# A minibinder against the helices and last strand of TusB

The surface covered in this study lay largely toward the C-terminal end of the sulfurtransferase complex subunit TusB from a Candidatus Bathyarchaeota archaeon, where helices, loops and strands come together. The binder was a 76-residue miniprotein. All structures and outcomes below came from computational predictions evaluated at the interface, and nothing was measured.

Target sequence: MLLVVLGSGEEGERDALLEMIGRGTLLLLVHGACKFAADEGFREEARRRGVKLFALREDLEEGGLLDQKIDCVEVVDYDGWVRLLEGCESVFSWL

Starting binder: SRVLLELRRGKEVVRKVEGKTIREAMKKLNEVLDEEGDDVTANIYYVDDDDDDEEEPGNSMSKKDFKKLADALLNA

In silico complex, binder last:
């Protein structure tokens, strides 16, 4: 399992990252990228590639996104982030 | 397998710690984290026992995020 942490809110960087990942990838959205959890097109593309999506609760709260229905994205806190790190064999950050 | 954590200021590595697990390494780094300013980042490397200079993608995070991860670990 590969953990990828995306923190950039730039759509070009998000899309470039998606081109490089697929099945066996856990993608955690943090900081400015947490807004992509509410982007239906992004969620559909990640699903098509077999990428499992996570979003950091604290950043969703700061962005006012917790009230939105976010299908197929698992919301995690910082303990959940530690558990993702423990469950993966490698990690990559795109901040 | 072991985990290497580095504190970096820009491209300069200012601190290194190792642990057998991510939790062990994070605990060690957290003990010295407040000695550095807010201009450092924490990088995580997963190192295999039989290949300790393999090109691993680094996990770079801010001091703020690392501190929150470490606090979550201590509360568990």
């Amino acid at each position: 399992m590969l953990l990828v942490v995306l923190g950039s809110g730039e759509e070009g960087e998000r899309d470039a990252l998606l081109e490089m990942i697929g099945r066996g990838t856990l993608l955690l959205l943090v900081h400015g990228a947490c807004k992509f959890a509410a982007d239906e097109g992004f969620r559909e593309e990640a699903r098509r590639r077999g990428v499992k999506l996570f979003a950091l609760r604290e950043d969703l709260e700061e962005g006012g996104l917790l009230d939105q229905k976010i299908d197929c994205v698992e919301v995690v806190d910082y303990d959940g982030w530690v558990r993702l790190l423990e469950g993966c064999e490698s990690v990559f950050s795109w901040l | 397998s072991r985990v290497l954590l580095e504190l970096r200021r820009g491209k300069e590595v200012v601190r290194k710690v190792e642990g057998k697990t991510i939790r062990e390494a994070m605990k060690k780094l957290n003990e010295v984290l407040d000695e550095e300013g807010d201009d450092v980042t924490a990088n995580i490397y997963y190192v295999d026992d039989d290949d300790d200079d393999e090109e691993e993608p680094g996990n770079s995070m801010s001091k703020k995020d690392f501190k929150k991860l470490a606090d979550a670990l201590l509360n568990a």

Each mutant was made from the best design so far and compared with it. Mutations always refer to the binder.

## The binder's fourth strand and second helix

By the model's reckoning, changing glycine 58 to isoleucine, in the fourth strand, made a weaker binder than the starting design. Neither could be placed reliably on the target, so no contacts explained the difference.

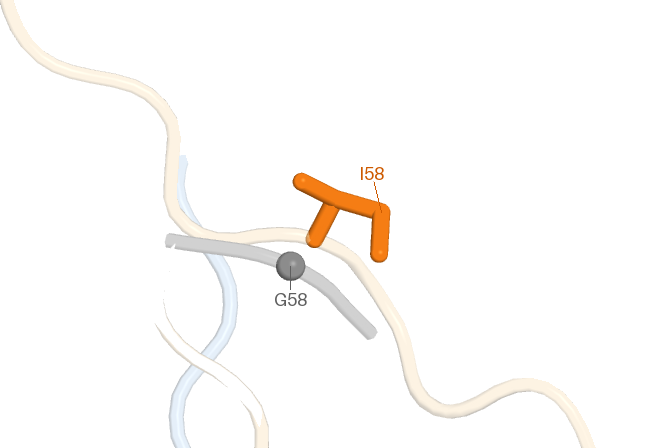
Glycine 58 to isoleucine, with no target residue near enough to draw; close-ups show old side chains in gray, new ones in orange and target residues in blue. In every panel, a dashed line is a polar contact in that particular model; the text follows the consensus of the predictions, so the two can differ.

According to the structural model, combining tyrosine 46 to methionine in the third strand, glycine 58 to tryptophan and lysine 68 to tyrosine in the second helix decreased binding. The placement remained uncertain and offered no explanation.

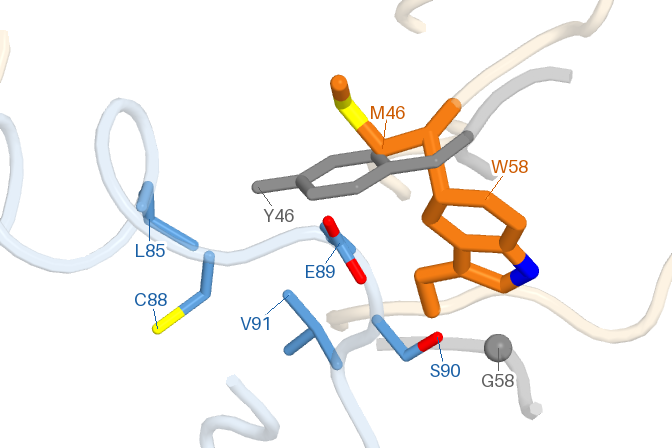
Tyrosine 46 to methionine and glycine 58 to tryptophan, with target Leu85, Glu89 and Val91.

The leucine 69 to methionine mutant, altered in the second helix, was expected to bind more strongly than the starting design. The binder now settled into a definite position, with Met69 against target Tyr78, Trp81 and Val82. Methionine's longer, unbranched side chain probably adapted to this hydrophobic patch more easily than leucine's. This became the best design so far.

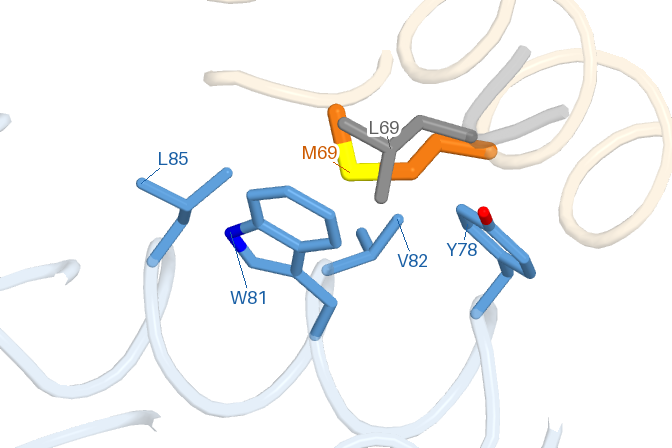
Leucine 69 to methionine, with target Tyr78, Trp81, Val82 and Leu85.

On this background, glycine 58 to isoleucine gave a weaker predicted binder than the best design so far. Gly58 had formed a backbone hydrogen bond with the backbone of target Ser93, whereas the mutant had no dependable pose. A branched side chain may have disturbed that particular strand arrangement.

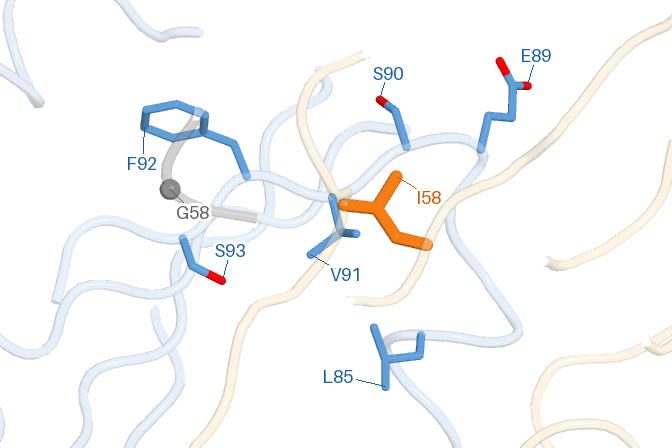
Glycine 58 to isoleucine laid onto the earlier pose, with target Val91, Phe92 and Ser93.

In the model, methionine 26 to lysine in the first helix, with isoleucine 44 to glutamate and tyrosine 46 to leucine in the third strand, sharply decreased binding. Met26 had rested on target Val82 and Ile44 on target Leu85 and Val91, while Tyr46 had hydrogen-bonded to the Leu85 backbone. The mutant could not be placed with confidence, plausibly because charges now faced a greasy surface and the tyrosine hydroxyl was gone.

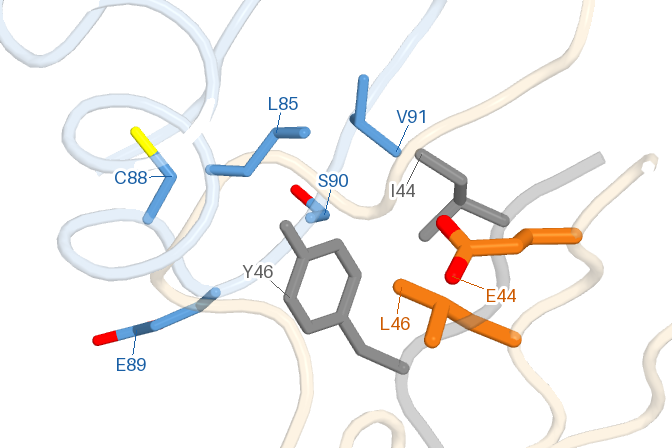
Tyrosine 46 to leucine and isoleucine 44 to glutamate laid onto the earlier pose, with target Leu85, Glu89 and Val91.

The aspartate 65 to arginine mutant, in the second helix, was expected to show weaker binding. Asp65 had hydrogen-bonded to target His31 and Tyr78 and lain against Tyr78 and Trp81. With arginine the pose became uncertain, suggesting that a short hydrogen-bond acceptor suited this spot better than a long cation.

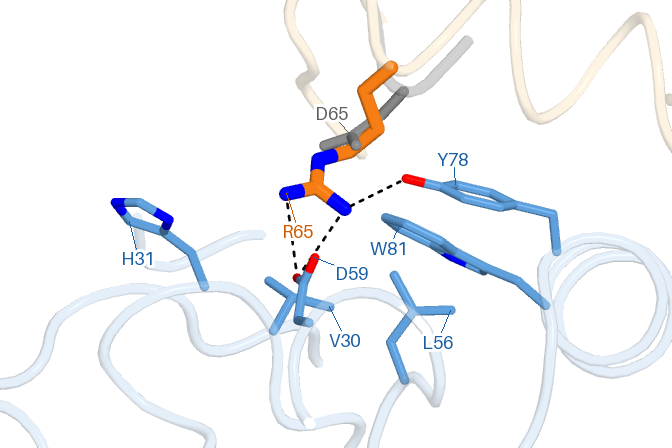
Aspartate 65 to arginine, with target His31, Asp59, Tyr78 and Trp81.

## The target's surface around Trp81 and Val91

By the model's reckoning, proline 57 to leucine, glycine 58 to isoleucine and asparagine 59 to isoleucine together made a stronger binder. Ile58 gave up the backbone bond to target Ser93 and took over target Val91 from position 59, while Ile59 moved onto target Trp81, Leu85 and Ser93. Leu57 made no lasting contact. Elsewhere, binder Lys68 gained a salt bridge with target Glu62, and binder Ile22 and Ile44 lost their packing.

The strand seemed to have shifted to bury its new hydrophobic side chains, which could explain why Ile58 was tolerated here but unfavorable alone. No single mutation could be credited, and all three were carried forward.

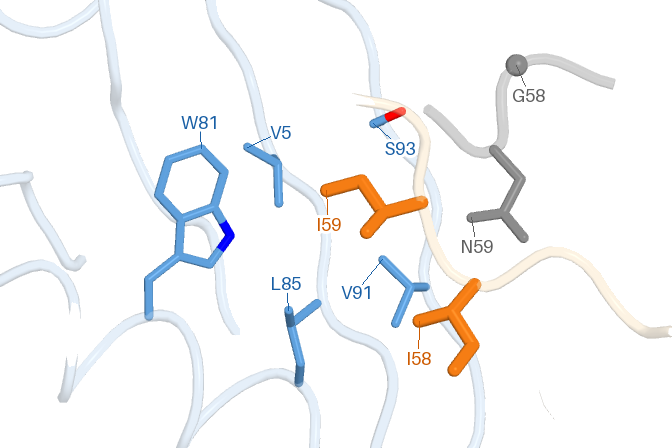
Asparagine 59 and glycine 58 to isoleucine, with the old binder laid onto the new pose beside target Trp81, Leu85, Val91 and Ser93.

According to the structural model, isoleucine 58 to valine, aspartate 65 to leucine and lysine 68 to tyrosine greatly decreased binding. Val58 still touched target Val91, and both new helix residues lay against target Tyr78. However, the hydrogen bonds from position 65 to target His31 and Tyr78 disappeared, as did the salt bridges from position 68 to target Glu58 and Glu62. Nonpolar packing apparently could not replace these polar pairings.

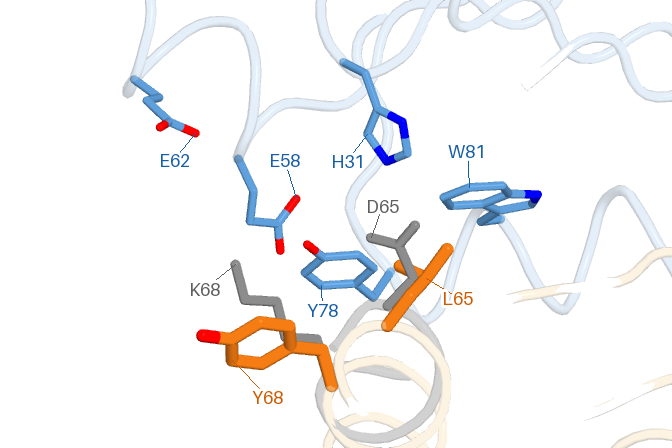
Aspartate 65 to leucine and lysine 68 to tyrosine, with target His31, Glu58, Glu62 and Tyr78.

## The target's polar residues around Tyr78

A mutant combining isoleucine 58 to leucine, lysine 68 to arginine and leucine 73 to histidine was expected to bind far more strongly. Leu58 stayed on target Val91, and Arg68 kept the Glu62 salt bridge and Tyr78 packing while letting go of target Glu58. In the second helix, His73 retained leucine's contact with target Val82 and added a hydrogen bond to target Asp79, which lost its salt bridge with binder Arg23.

An imidazole can both pack and donate a hydrogen bond, which seemed to suit this border between nonpolar and acidic surface. Binder Ile59, Met69 and Ala76 also gained contacts with target Val5, Leu85 and Asp79, respectively. This triple mutant became the best design so far.

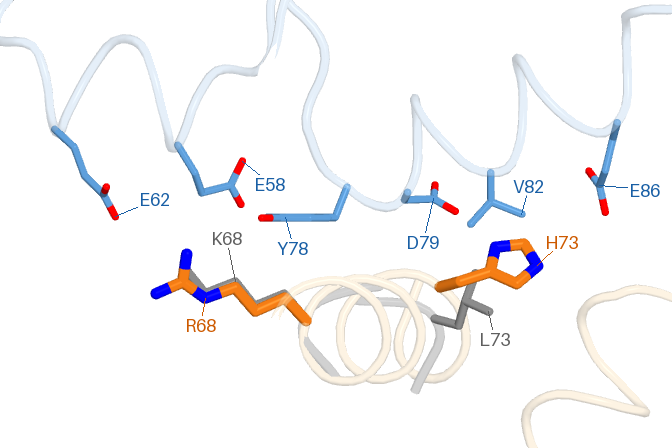
Lysine 68 to arginine and leucine 73 to histidine, with target Glu62, Tyr78, Asp79 and Val82.

In the model's estimate, glutamate 56 to glutamine in the fourth strand, leucine 58 to isoleucine and aspartate 65 to arginine made a much weaker binder. Position 56 only grazed the target before and after. Ile58 added a backbone bond to target Ser93, and Arg65 kept the His31 and Tyr78 hydrogen bonds while pairing with target Asp59. Yet binder Ile59 and Met69 both left target Leu85, so the new bonds may have come at the expense of hydrophobic fit.

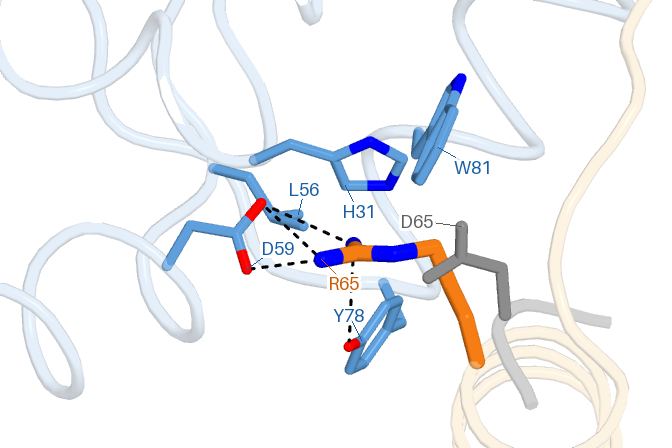
Aspartate 65 to arginine, with target His31, Asp59, Tyr78 and Trp81.

The structural model indicated that glutamate 56 to threonine, aspartate 65 to glutamate and alanine 72 to leucine together cut binding severely. No reliable pose remained. Ala72, in the second helix, had sat against target Tyr78 and Asp79, where leucine may have been too bulky, and the longer glutamate may have misplaced the carboxylate at 65. These possibilities could not be separated.

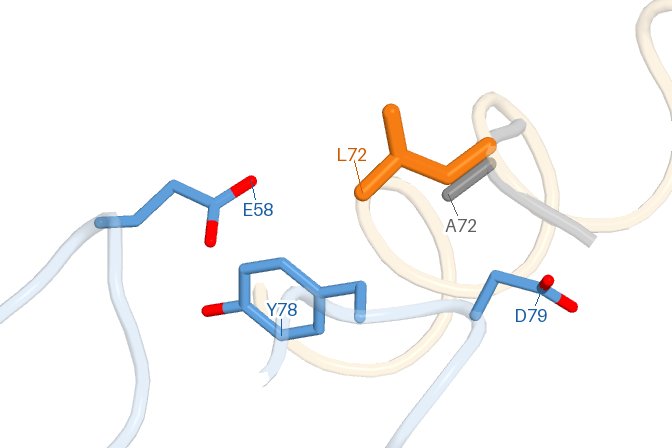
Alanine 72 to leucine laid onto the earlier pose, with target Glu58, Tyr78 and Asp79.

The mutant with glutamate 56 to arginine, arginine 68 to lysine and histidine 73 to leucine was expected to show far weaker binding. Arg56 merely brushed the target, Lys68 paired with target Glu58 instead of Glu62, and Leu73 kept target Val82 but could not hydrogen-bond to Asp79. Binder Arg23 returned to Asp79, evidently without making up the loss.

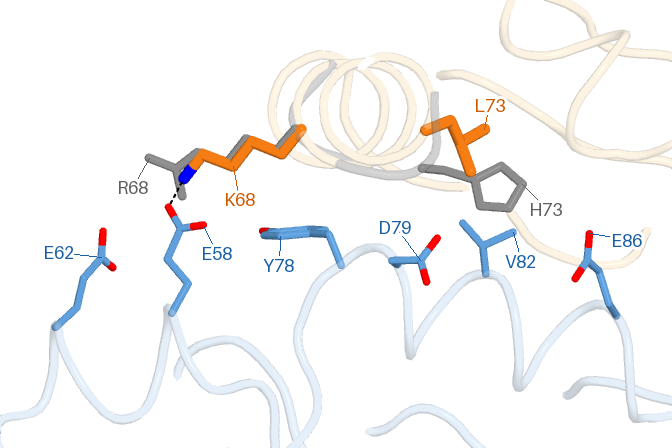
Arginine 68 to lysine and histidine 73 to leucine, with target Glu58, Glu62, Asp79 and Val82.

By the model's reckoning, glutamate 56 to aspartate, leucine 58 to methionine and histidine 73 to glycine gave a weaker binder. Asp56 had no persistent partner, and Met58 reached target Leu85 as well as Val91, though binder Ile59 lost Leu85. Glycine removed both the hydrogen bond to target Asp79 and the packing on Val82, and its flexibility may also have loosened the helix.

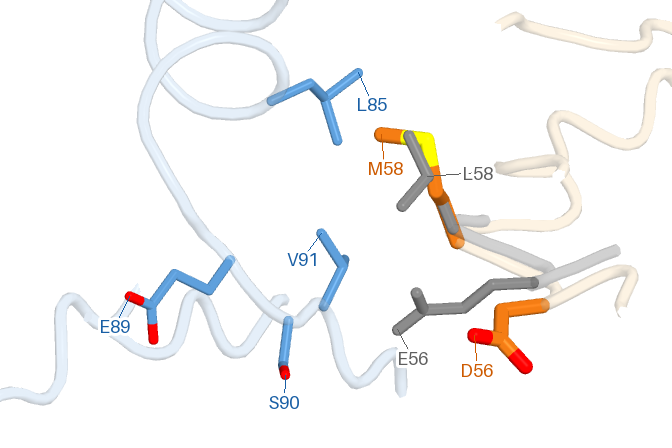
Leucine 58 to methionine and glutamate 56 to aspartate, with target Leu85, Glu89 and Val91.

According to the structural model, tyrosine 46 to tryptophan, arginine 68 to tryptophan and histidine 73 to isoleucine markedly decreased binding. Position 46, by now peripheral, lost its light touch on the target. Trp68 and Ile73 still lay on target Tyr78 and Val82, but the bonds to Glu62 and Asp79 were gone. Hydrophobic side chains again seemed poor partners for these acids.

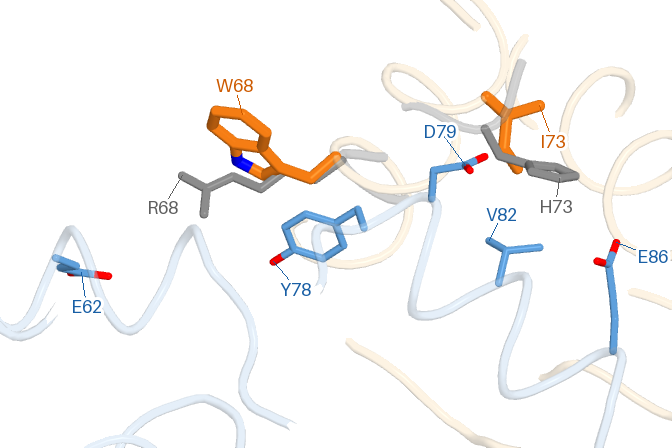
Histidine 73 to isoleucine and arginine 68 to tryptophan, with target Glu62, Tyr78, Asp79 and Val82.

The single mutant histidine 73 to leucine was expected to bind much more weakly than the best design so far. Packing on target Val82 survived, but the Asp79 hydrogen bond was lost, along with the contacts of binder Ala76 with Asp79 and binder Ile59 with target Val5. The return of binder Arg23 to Asp79 did not compensate. This isolated His73 as a major contributor, probably through its hydrogen bond and the way it seated the helix.

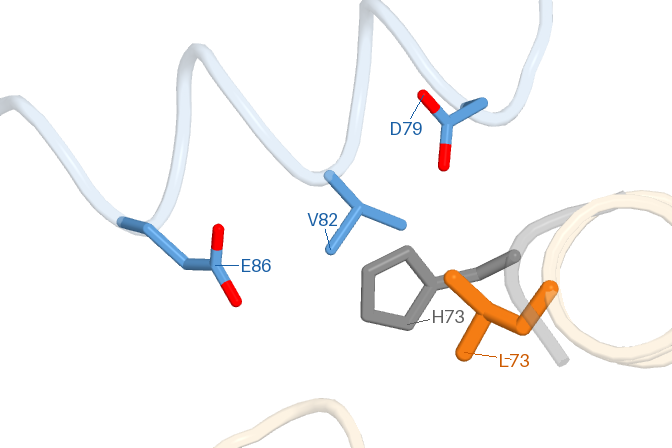
Histidine 73 to leucine, with target Asp79, Val82 and Glu86.

## The target's Leu85 and the surrounding surface

As modelled, isoleucine 59 to valine, methionine 69 to tyrosine and histidine 73 to lysine made a far weaker binder. The original residues had together covered target Trp81, Val82 and Leu85, and the mutant had no trustworthy pose. A shorter side chain at 59, a rigid ring at 69 or the missing imidazole could each have contributed.

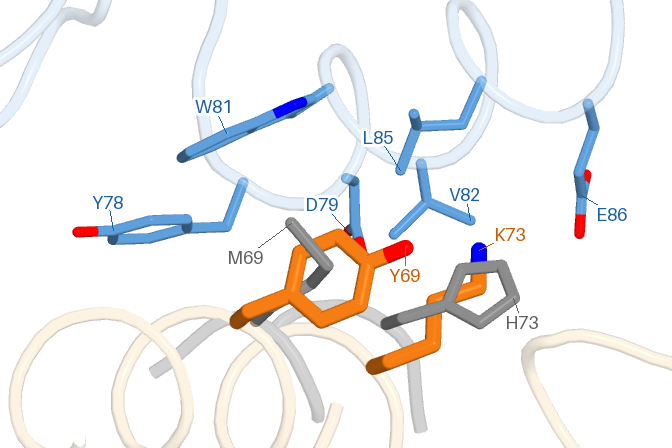
Methionine 69 to tyrosine and histidine 73 to lysine, with target Asp79, Trp81, Val82 and Leu85.

According to the structural model, leucine 58 to isoleucine left binding essentially unaffected. Both isomers rested on target Val91, implying that the earlier large gain had come from the helix mutations accompanying Leu58. Leucine was retained.

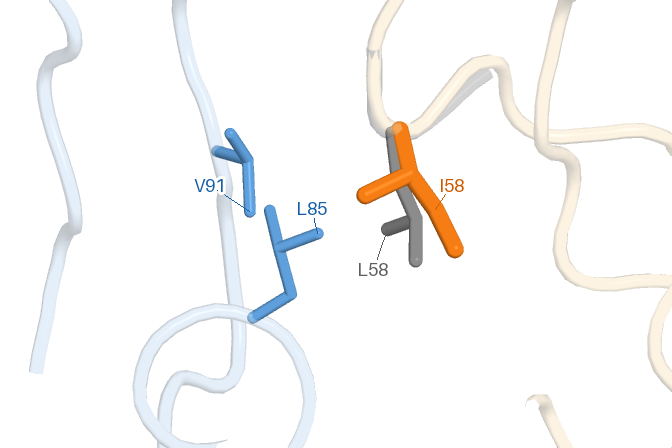
Leucine 58 to isoleucine, with target Leu85 and Val91.

Aspartate 65 to arginine, alone on this background, was expected to give far weaker binding. Arginine hydrogen-bonded to target Tyr78 and formed a salt bridge with target Asp59, but only packed against His31. Meanwhile, binder Ile59 lost target Val5, Leu85 and Ser93. Accommodating the long side chain seemed to displace the neighboring strand, at a cost the salt bridge did not repay.

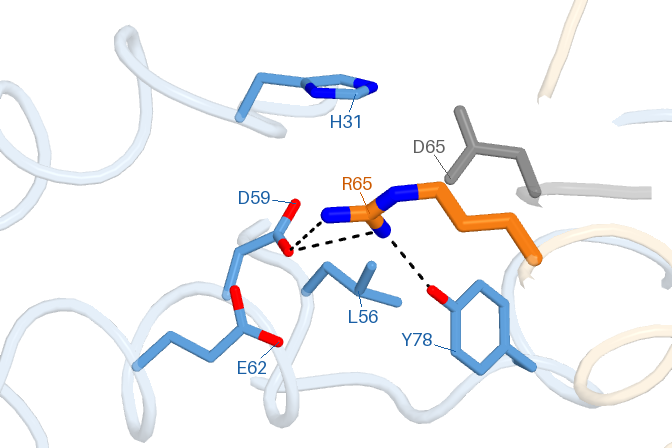
Aspartate 65 to arginine, with target His31, Asp59, Glu62 and Tyr78.

By the model's reckoning, isoleucine 22 to threonine in the first helix, with isoleucine 59 and methionine 61 to phenylalanine in the fourth strand, produced a much weaker binder. Thr22 gained a hydrogen bond to target Glu86, Phe59 extended to target Val91 and Leu95, and Phe61 packed against target Trp81 and Leu85. Binder Met69 lost Leu85, perhaps through crowding, but the mostly richer contacts did not explain so large a drop.

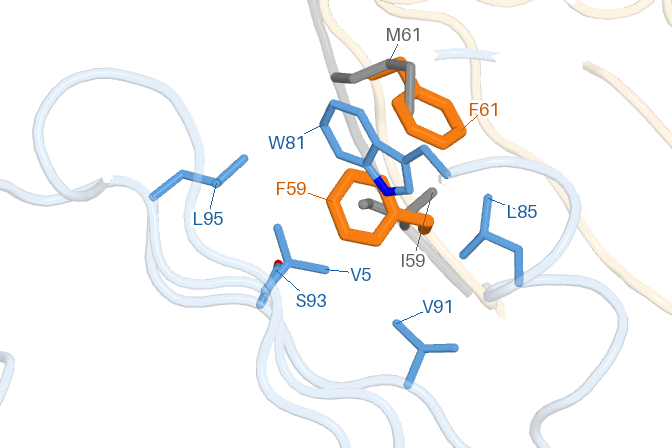
Isoleucine 59 and methionine 61 to phenylalanine, with target Trp81, Leu85, Val91 and Leu95.

## What the TusB surface wanted

The best design overall carried Leu57, Leu58, Ile59, Arg68, Met69 and His73 as its changes. It had a confidently modelled interface and was predicted to bind far better than the start.

Final binder: SRVLLELRRGKEVVRKVEGKTIREAMKKLNEVLDEEGDDVTANIYYVDDDDDDEEELLISMSKKDFKRMADAHLNA

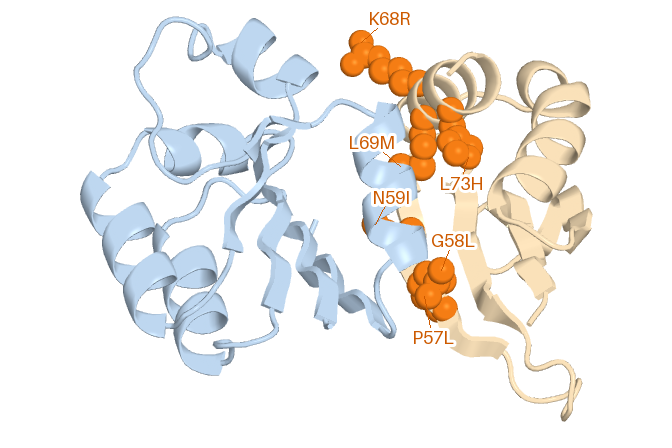
The final complex, with the target in pale blue, the binder in pale orange and side chains that differ from the start as orange spheres.

The predictions favored a hydrophobic center built from medium-sized side chains: methionine at binder position 69 over target Trp81, Val82 and Leu85, isoleucine at 59 against target Val5, Trp81, Leu85 and Ser93, and leucine or isoleucine at 58 on target Val91.

Around it, they favored specific polar partners: aspartate at 65 for target His31 and Tyr78, and histidine at 73 for target Asp79 and Val82. Arginine at 68, paired with target Glu62, and a small alanine at 72 also belonged to the preferred arrangement, though neither was tested alone.

The clearest things to avoid were arginine at 65 and leucine at 73. Aromatic rings at 59, 61, 68 or 69 also fared poorly, though only in combination with other mutations. Throughout, extra contacts did not improve predicted binding when they came with the loss of these polar pairings or of the packing in the center.